Researcher: The target is bacteriophage lambda head decoration protein D, from Hyphomicrobiales.

Target sequence: MSLGRQNALQVIHYLRIKVNFNDAGIASGVGKQWLPKGALILGTDVYIGAVFNAATTNVLLVGTVGDANNLIVAAGDVDETAVALTKGIKPTGAALGPLAAPKQVQVTYTQTGTAATAGTATIVIAYVPDNDQ

Starting minibinder: SSIRERVERAEAKYPEVVAPFAKDLMLMAANGDLERLERMKRDAERDKRKKPEHEKAFQELLNIVEQAIEEAQ

Folding the sequences together gives this model.
Amino acid sequence: MSLGRQNALQVIHYLRIKVNFNDAGIASGVGKQWLPKGALILGTDVYIGAVFNAATTNVLLVGTVGDANNLIVAAGDVDETAVALTKGIKPTGAALGPLAAPKQVQVTYTQTGTAATAGTATIVIAYVPDNDQ
Amino acid sequence: SSIRERVERAEAKYPEVVAPFAKDLMLMAANGDLERLERMKRDAERDKRKKPEHEKAFQELLNIVEQAIEEAQ
Repeated sequence: MSLGRQNALQVIHYLRIKVNFNDAGIASGVGKQWLPKGALILGTDVYIGAVFNAATTNVLLVGTVGDANNLIVAAGDVDETAVALTKGIKPTGAALGPLAAPKQVQVTYTQTGTAATAGTATIVIAYVPDNDQ
Repeated sequence: SSIRERVERAEAKYPEVVAPFAKDLMLMAANGDLERLERMKRDAERDKRKKPEHEKAFQELLNIVEQAIEEAQ
């Protein structure tokens, strides 16, 4: 029995990421913190701290650089136009299951209509790293 | 009409409303992702109420999401 090898490493890890509607490059995707190879994403929470206020649509997407931009948070998962916490958004595709490689989280904000003048979100990705040896 | 065909037509007709959702709607429909489809439905319903000048566009989006939900069940 290998009781002593992994104690502190069996806890849930979190990436906490803050974005603003006007972060440089956010319309095309902004690279944020990294998830390690083998990480198992358990779910993602999104807190809208200030309403994204583009006139027609406001869509926040979260994925990984080099893959689809929506693997972690997809269009319609979050109401970007209300202050609220959305919990437990499940990953899909290459973000489902243990990651095949280290991945940089990518956040995209897509807006249509008269451009937004406000919007903030805090994204919390919960994962377990592959520290089982 | 298939979900893909309906999405493509709606995107061409109402790009400002549909284009931001098109890829994800097709992916969710293909995967039968009922939970995410229900979230997109609620989101579109709120947007339709908040944006009456785009009512037809959001209704078209809603119609497609509802078809995808029916097909996923």

Modeller: All structures here are predicted, and the binding outcomes are computed from their interfaces rather than measured.

Researcher: What happens with V17->L/D33->G/R36->L in the binder?

Modeller: Predicted affinity decreases sharply, and the candidate cannot be placed reliably on the target. In the baseline, V17 and D33 only graze the target, whereas R36, in helix 3, forms a salt bridge with target D77 and hydrogen bonds to the backbone of I72 and K90. Leucine can do neither, making it the likeliest cause, though the mutations are not separated.

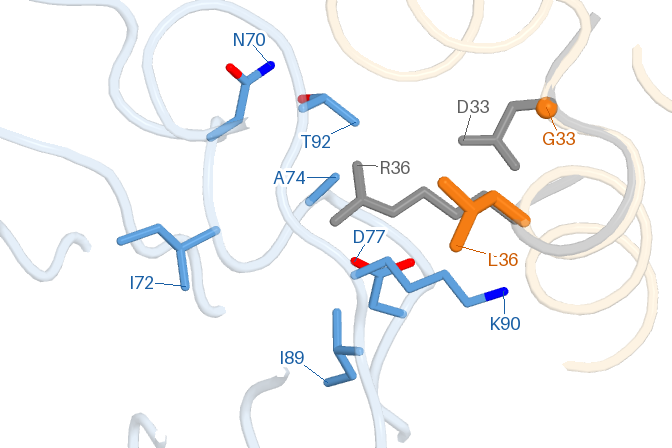
R36->L and D33->G are laid onto the earlier design's pose near target I72, D77, K90 and T92, with old side chains gray, new ones orange and target residues blue. Each close-up shows one of several predicted models, with close polar atoms joined by dashes; only those that persist from model to model count as bonds in the text.

Researcher: And K41->R, in helix 3?

Modeller: Predicted binding is essentially unchanged, so the baseline stays. Both side chains are positively charged, and neither makes lasting contact with the target.

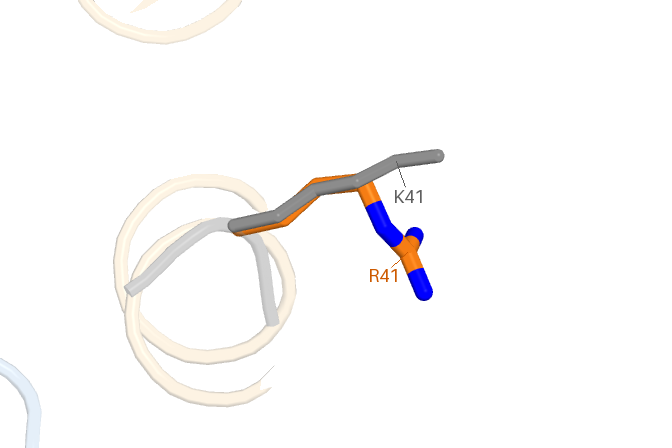
K41->R is shown, with no target residue close enough to draw.

Researcher: What about K51->N, in the loop after that helix?

Modeller: It is disfavored by the calculation. Lysine hydrogen bonds to the backbone of target A55, while asparagine only brushes A55 and T56, probably because it is too short. Nearby binder H54 also loses its hydrogen bond to T56.

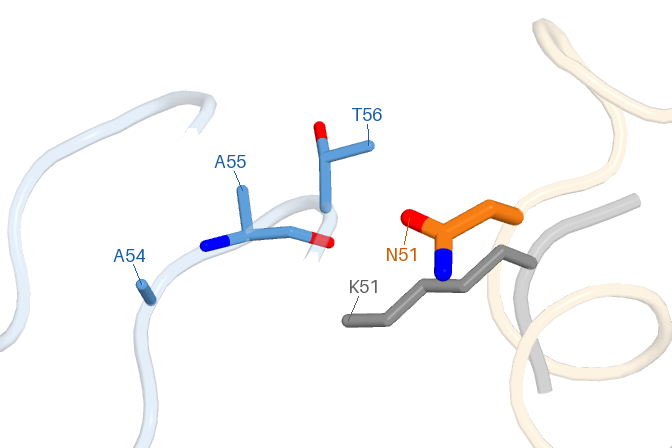
K51->N is shown beside target A54, A55 and T56.

Researcher: How does M28->Y, in helix 2, fare?

Modeller: It is expected to hurt. Methionine lightly touches target A74, A75 and D77, and tyrosine just skims N70. Binder D24 loses its close fit against N70 and A74, and R36 its bond to the I72 backbone. The bulky ring may be unsettling its neighbours.

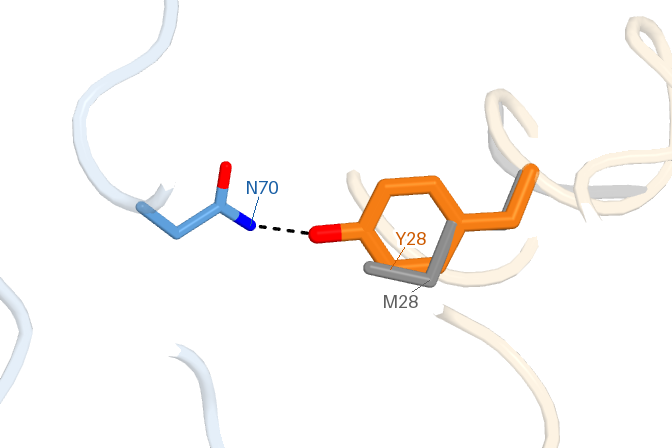
M28->Y is shown near target N70, with the old binder laid onto the new pose.

Researcher: What does E16->M/R39->S/R46->F do?

Modeller: Predicted binding is much weaker, with no dependable pose. In the baseline, binder E16 in helix 2 hydrogen bonds to target T56 and the G113 backbone. In helix 3, R39 bonds to the K87 backbone and R46 pairs with D79. Methionine and phenylalanine lack the charged groups for this, and serine lacks the reach, so any of them could contribute.

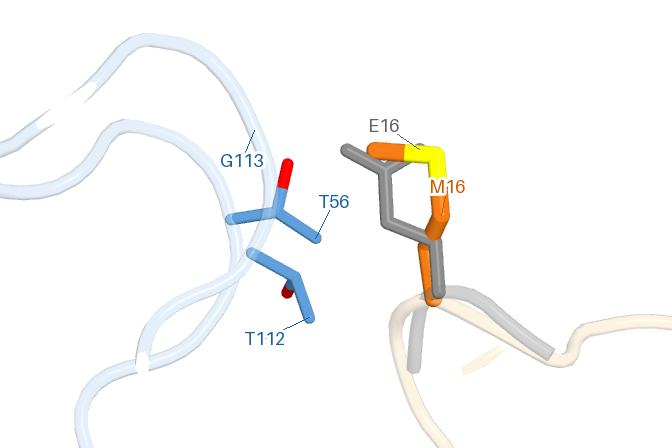
E16->M is shown with target T56, T112 and G113.

Researcher: And M40->L/K51->N/H54->D?

Modeller: The calculation strongly disfavors it and finds no convincing arrangement. The original M40, in helix 3, rests on target A75, while K51 and H54 hold A55 and T56. K51->N is already disfavored alone, and the larger drop here suggests an added cost from branched leucine, from replacing the histidine ring with a negative charge, or both.

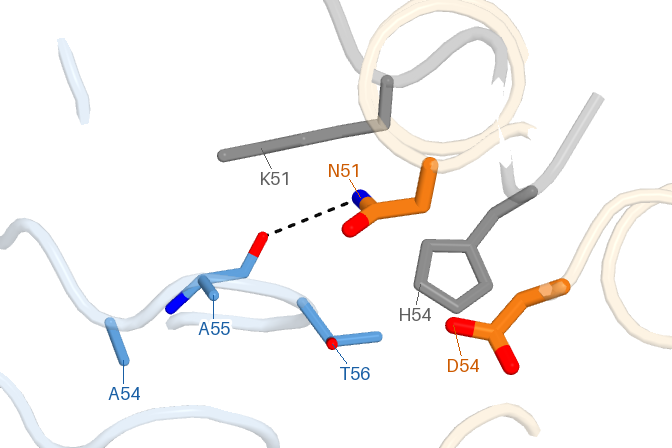
K51->N and H54->D are shown near target A54, A55 and T56.

Researcher: What about D24->A, in helix 2?

Modeller: Predicted affinity falls steeply, and the pose becomes uncertain. Aspartate nestles against target N70, A74 and A75, hydrogen bonding to N70 and the A75 backbone. Alanine has no side-chain oxygens to accept those bonds. As the only mutation here, it suggests that this small polar contact anchors the interface.

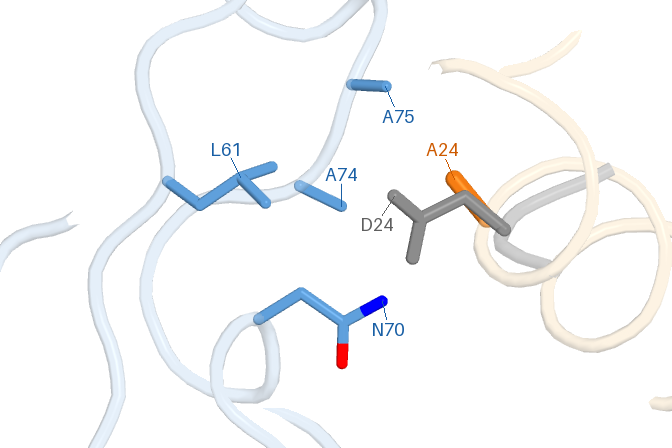
D24->A is shown among target L61, N70, A74 and A75.

Researcher: How about M40->Q/H54->F?

Modeller: This pair is expected to hurt a great deal. Glutamine only grazes target A75 and G76, where methionine lies snugly against A75. Phenylalanine still leans on target T56 but cannot make histidine's hydrogen bond, and binder R36 loses its bond to I72. A nonpolar contact and a polar one both seem mismatched, in unknown proportion.

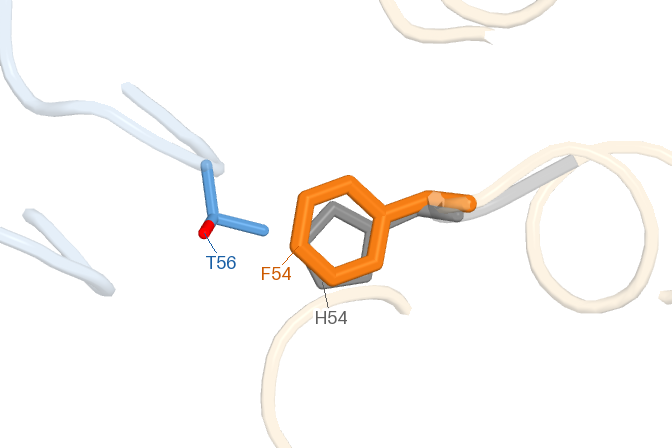
H54->F is shown beside target T56.

Researcher: What comes of L27->F/K51->H?

Modeller: Predicted affinity increases, and this candidate becomes the baseline. L27, in helix 2, has no persistent contact, but phenylalanine reaches target N69 and L71 in a loop. Histidine trades lysine's bond to the A55 backbone for one to the T56 backbone and also rests against T56. Elsewhere, binder D33 gains a hydrogen bond to T92 and R36 meets A74, though D24 sits less closely on N70. Either ring could account for the gain.

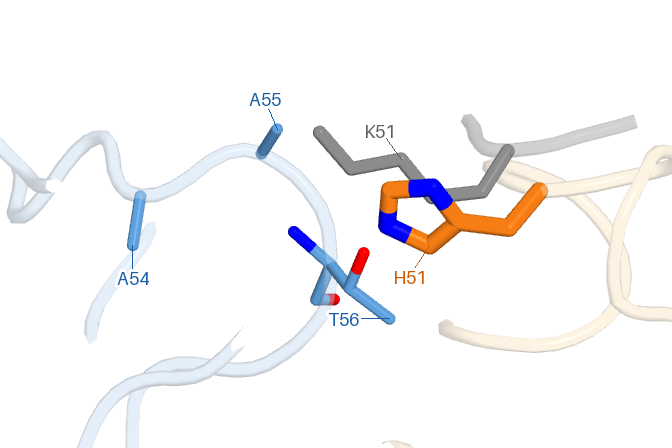
K51->H is shown with target A54, A55 and T56.

Researcher: And D43->V, in helix 3?

Modeller: Predicted binding is weaker. Aspartate lies against target G76, close to the like charge of E80. Valine removes that repulsion and touches both G76 and D79, which looks attractive. However, the salt bridge from binder K50 to D79 disappears, as do the contacts of D33 with T92 and R36 with A74. Those losses may outweigh the local relief.

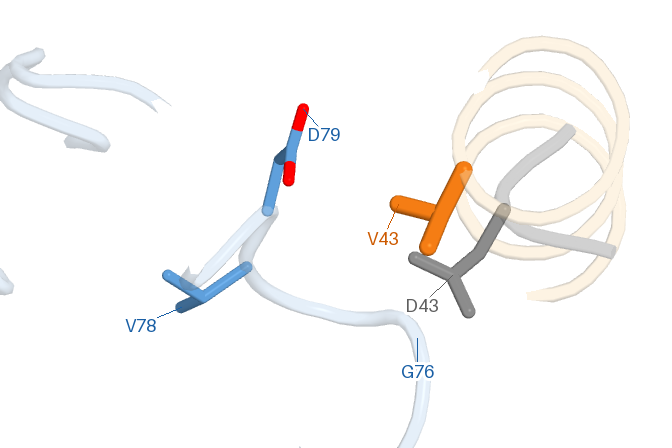
D43->V is shown near target G76, V78 and D79.

Researcher: What does M28->L do?

Modeller: The calculation favors it, so it joins the baseline. Its own contacts explain little: methionine skims target A74 and A75, and leucine skims A74 and T92. Binder F27, however, now extends onto T92 and G93, while R36 gains I89 and gives up contacts with I72, A74 and T92. Compact leucine may let its neighbours settle in a way that methionine and tyrosine do not.

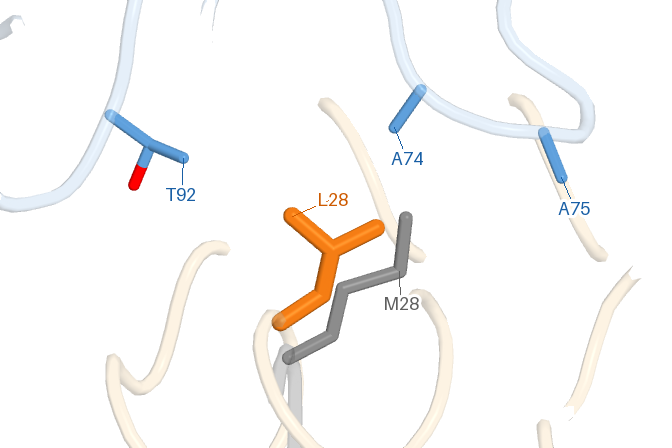
M28->L is shown with target A74, A75 and T92.

Researcher: What if we make F27->L?

Modeller: Predicted affinity decreases greatly. Phenylalanine spans target N69, L71, T92 and G93, while leucine merely brushes N70 and L71. Binder R36 regains its bond to I72 but fits less closely against D77, P20 leaves V59, and D33 loses its bond to T92. This isolates the ring's value in the current baseline, probably as a broad surface bridging two target loops.

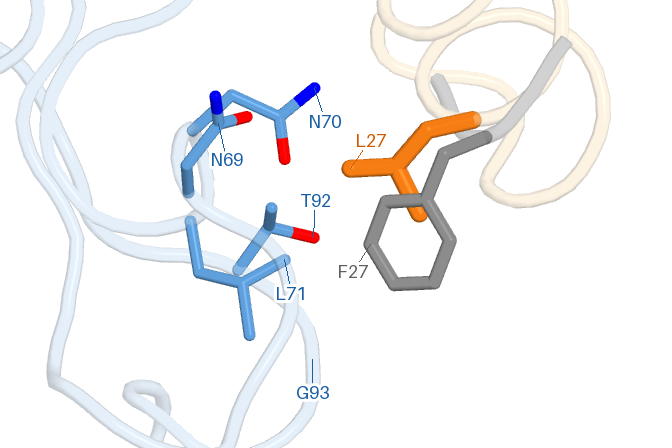
F27->L is shown among target N69, N70, L71, T92 and G93.

Researcher: And L28->Q/E35->D/R46->F?

Modeller: It is heavily disfavored by the calculation, which yields no trustworthy pose. In the baseline, binder E35 in helix 3 forms a salt bridge with target K90, and R46 forms one with D79. Shorter aspartate may strain the first, and phenylalanine rules out the second. Glutamine also makes lightly contacting position 28 polar. The effects cannot be untangled.

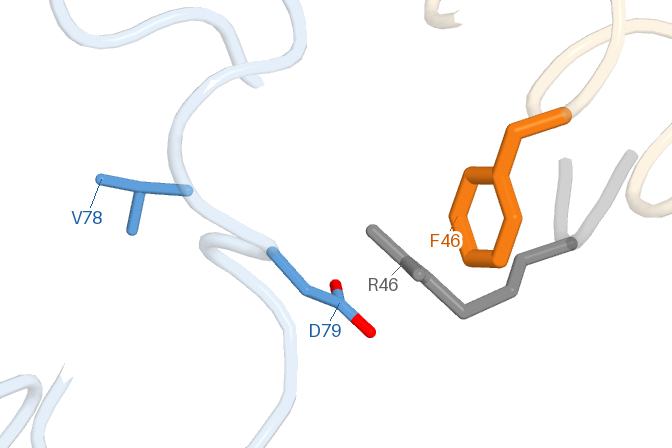
R46->F is shown beside target V78 and D79.

Researcher: What about E16->G/F27->E/A72->L?

Modeller: Predicted binding is far weaker, and the binder's placement is unresolved. Glycine removes the side chain that bonds to target T56 and G113, and it tends to loosen helices. Glutamate puts a charge where the F27 ring covers target L71. Binder A72, in helix 4, makes no regular target contact, so the other two are the likelier causes.

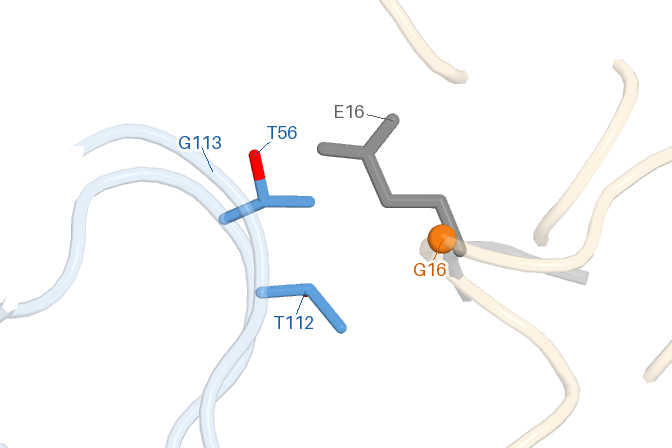
E16->G is shown with target T56, T112 and G113.

Researcher: How does E16->T/H51->S fare?

Modeller: The predicted loss of affinity is large. Threonine still touches target T56 and keeps the backbone hydrogen bond to T112, but glutamate's bonds to T56 and G113 are gone. Serine only grazes A55 and T56, without histidine's bond to the T56 backbone. Both are polar, yet they appear too short, and their separate costs are unknown.

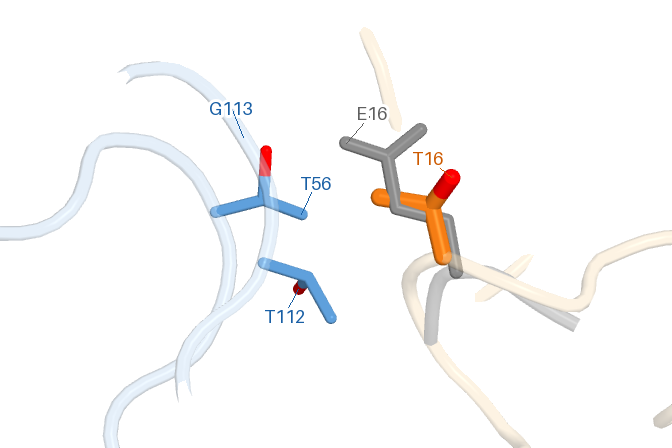
E16->T is shown near target T56, T112 and G113.

Researcher: And F21->L/F27->W, both in helix 2?

Modeller: They are expected to hurt considerably, and no reliable complex emerges. In the baseline, F21 covers nonpolar target V59 and A75, which leucine may fill less well. Tryptophan could be too large for the space F27 occupies by target L71 and T92, but this pair cannot establish that.

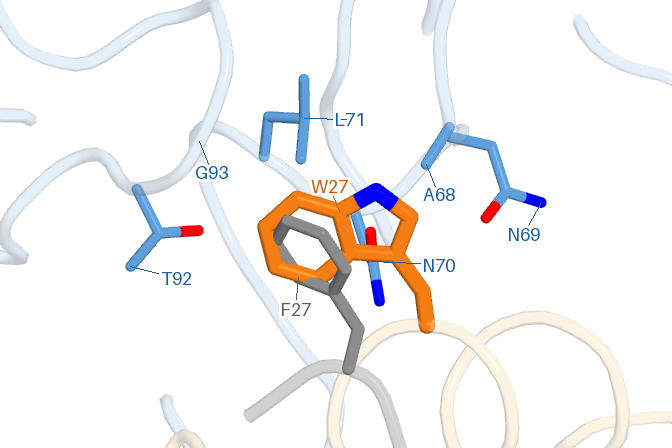
F27->W is shown among target A68, N69, N70, L71, T92 and G93.

Researcher: What happens with D47->Y/K50->Q/E53->K?

Modeller: Predicted binding is stronger, and all three are carried forward. D47, in helix 3, has no stable contact, whereas tyrosine lies against target T57 and hydrogen bonds to the N58 backbone in a strand. Glutamine at 50 only brushes target T81, losing lysine's hydrogen bond, and binder F27 slips off G93. Loop position 53 stays out of steady contact either way. Tyrosine is the plausible source of the gain, though it is not isolated.

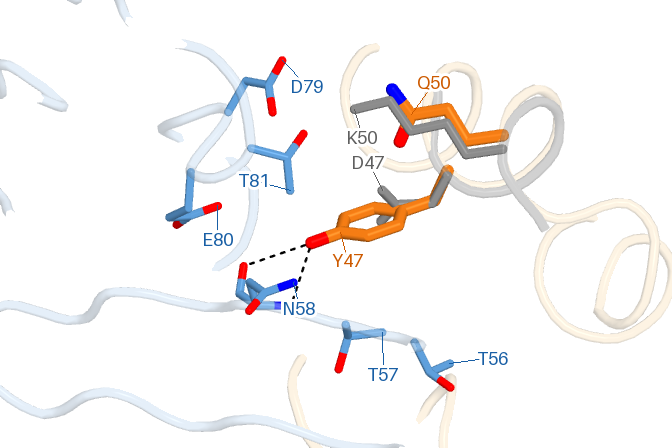
D47->Y and K50->Q are shown with target T56, T57, N58, D79, E80 and T81.

Researcher: Which design is best overall?

Modeller: That candidate, which carries L27->F/M28->L/D47->Y/K50->Q/K51->H/E53->K. Its predicted binding is much stronger than the starting design's, and its modelled interface is confident.

Final sequence: SSIRERVERAEAKYPEVVAPFAKDLMFLAANGDLERLERMKRDAERYKRQHPKHEKAFQELLNIVEQAIEEAQ

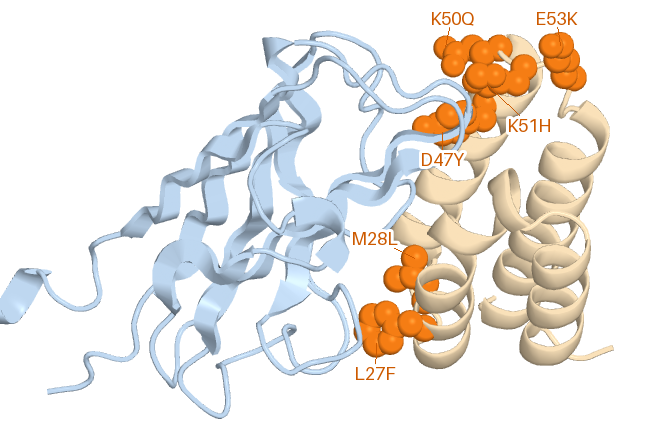
The final complex shows the target in pale blue and the binder in pale orange, with side chains that differ from the start as orange spheres.

Researcher: So what does this target want from a binder?

Modeller: The predictions favor small, polar D24 bonding to target N70 and A75, aromatic F27 across N69, L71 and T92, and compact, nonpolar L28 beside it. Single mutations support these most directly.

Contacts and combined mutations also point to nonpolar F21 and M40 over target V59 and A75, and to the charged binder residues E35, R36 and R46 opposite target K90, D77 and D79. Around target T56 to N58, they favor side chains with reach and hydrogen-bonding ability: Y47, H51, H54 and probably E16, although E16 keeps only its backbone bond to T112 in the final model.

The calculations argue against trimming positions 24 or 27, placing a bulky ring at 28, using short polar residues at 51, or stripping away the salt bridges. Even removing an apparent charge clash, as valine does at 43, can lower predicted affinity.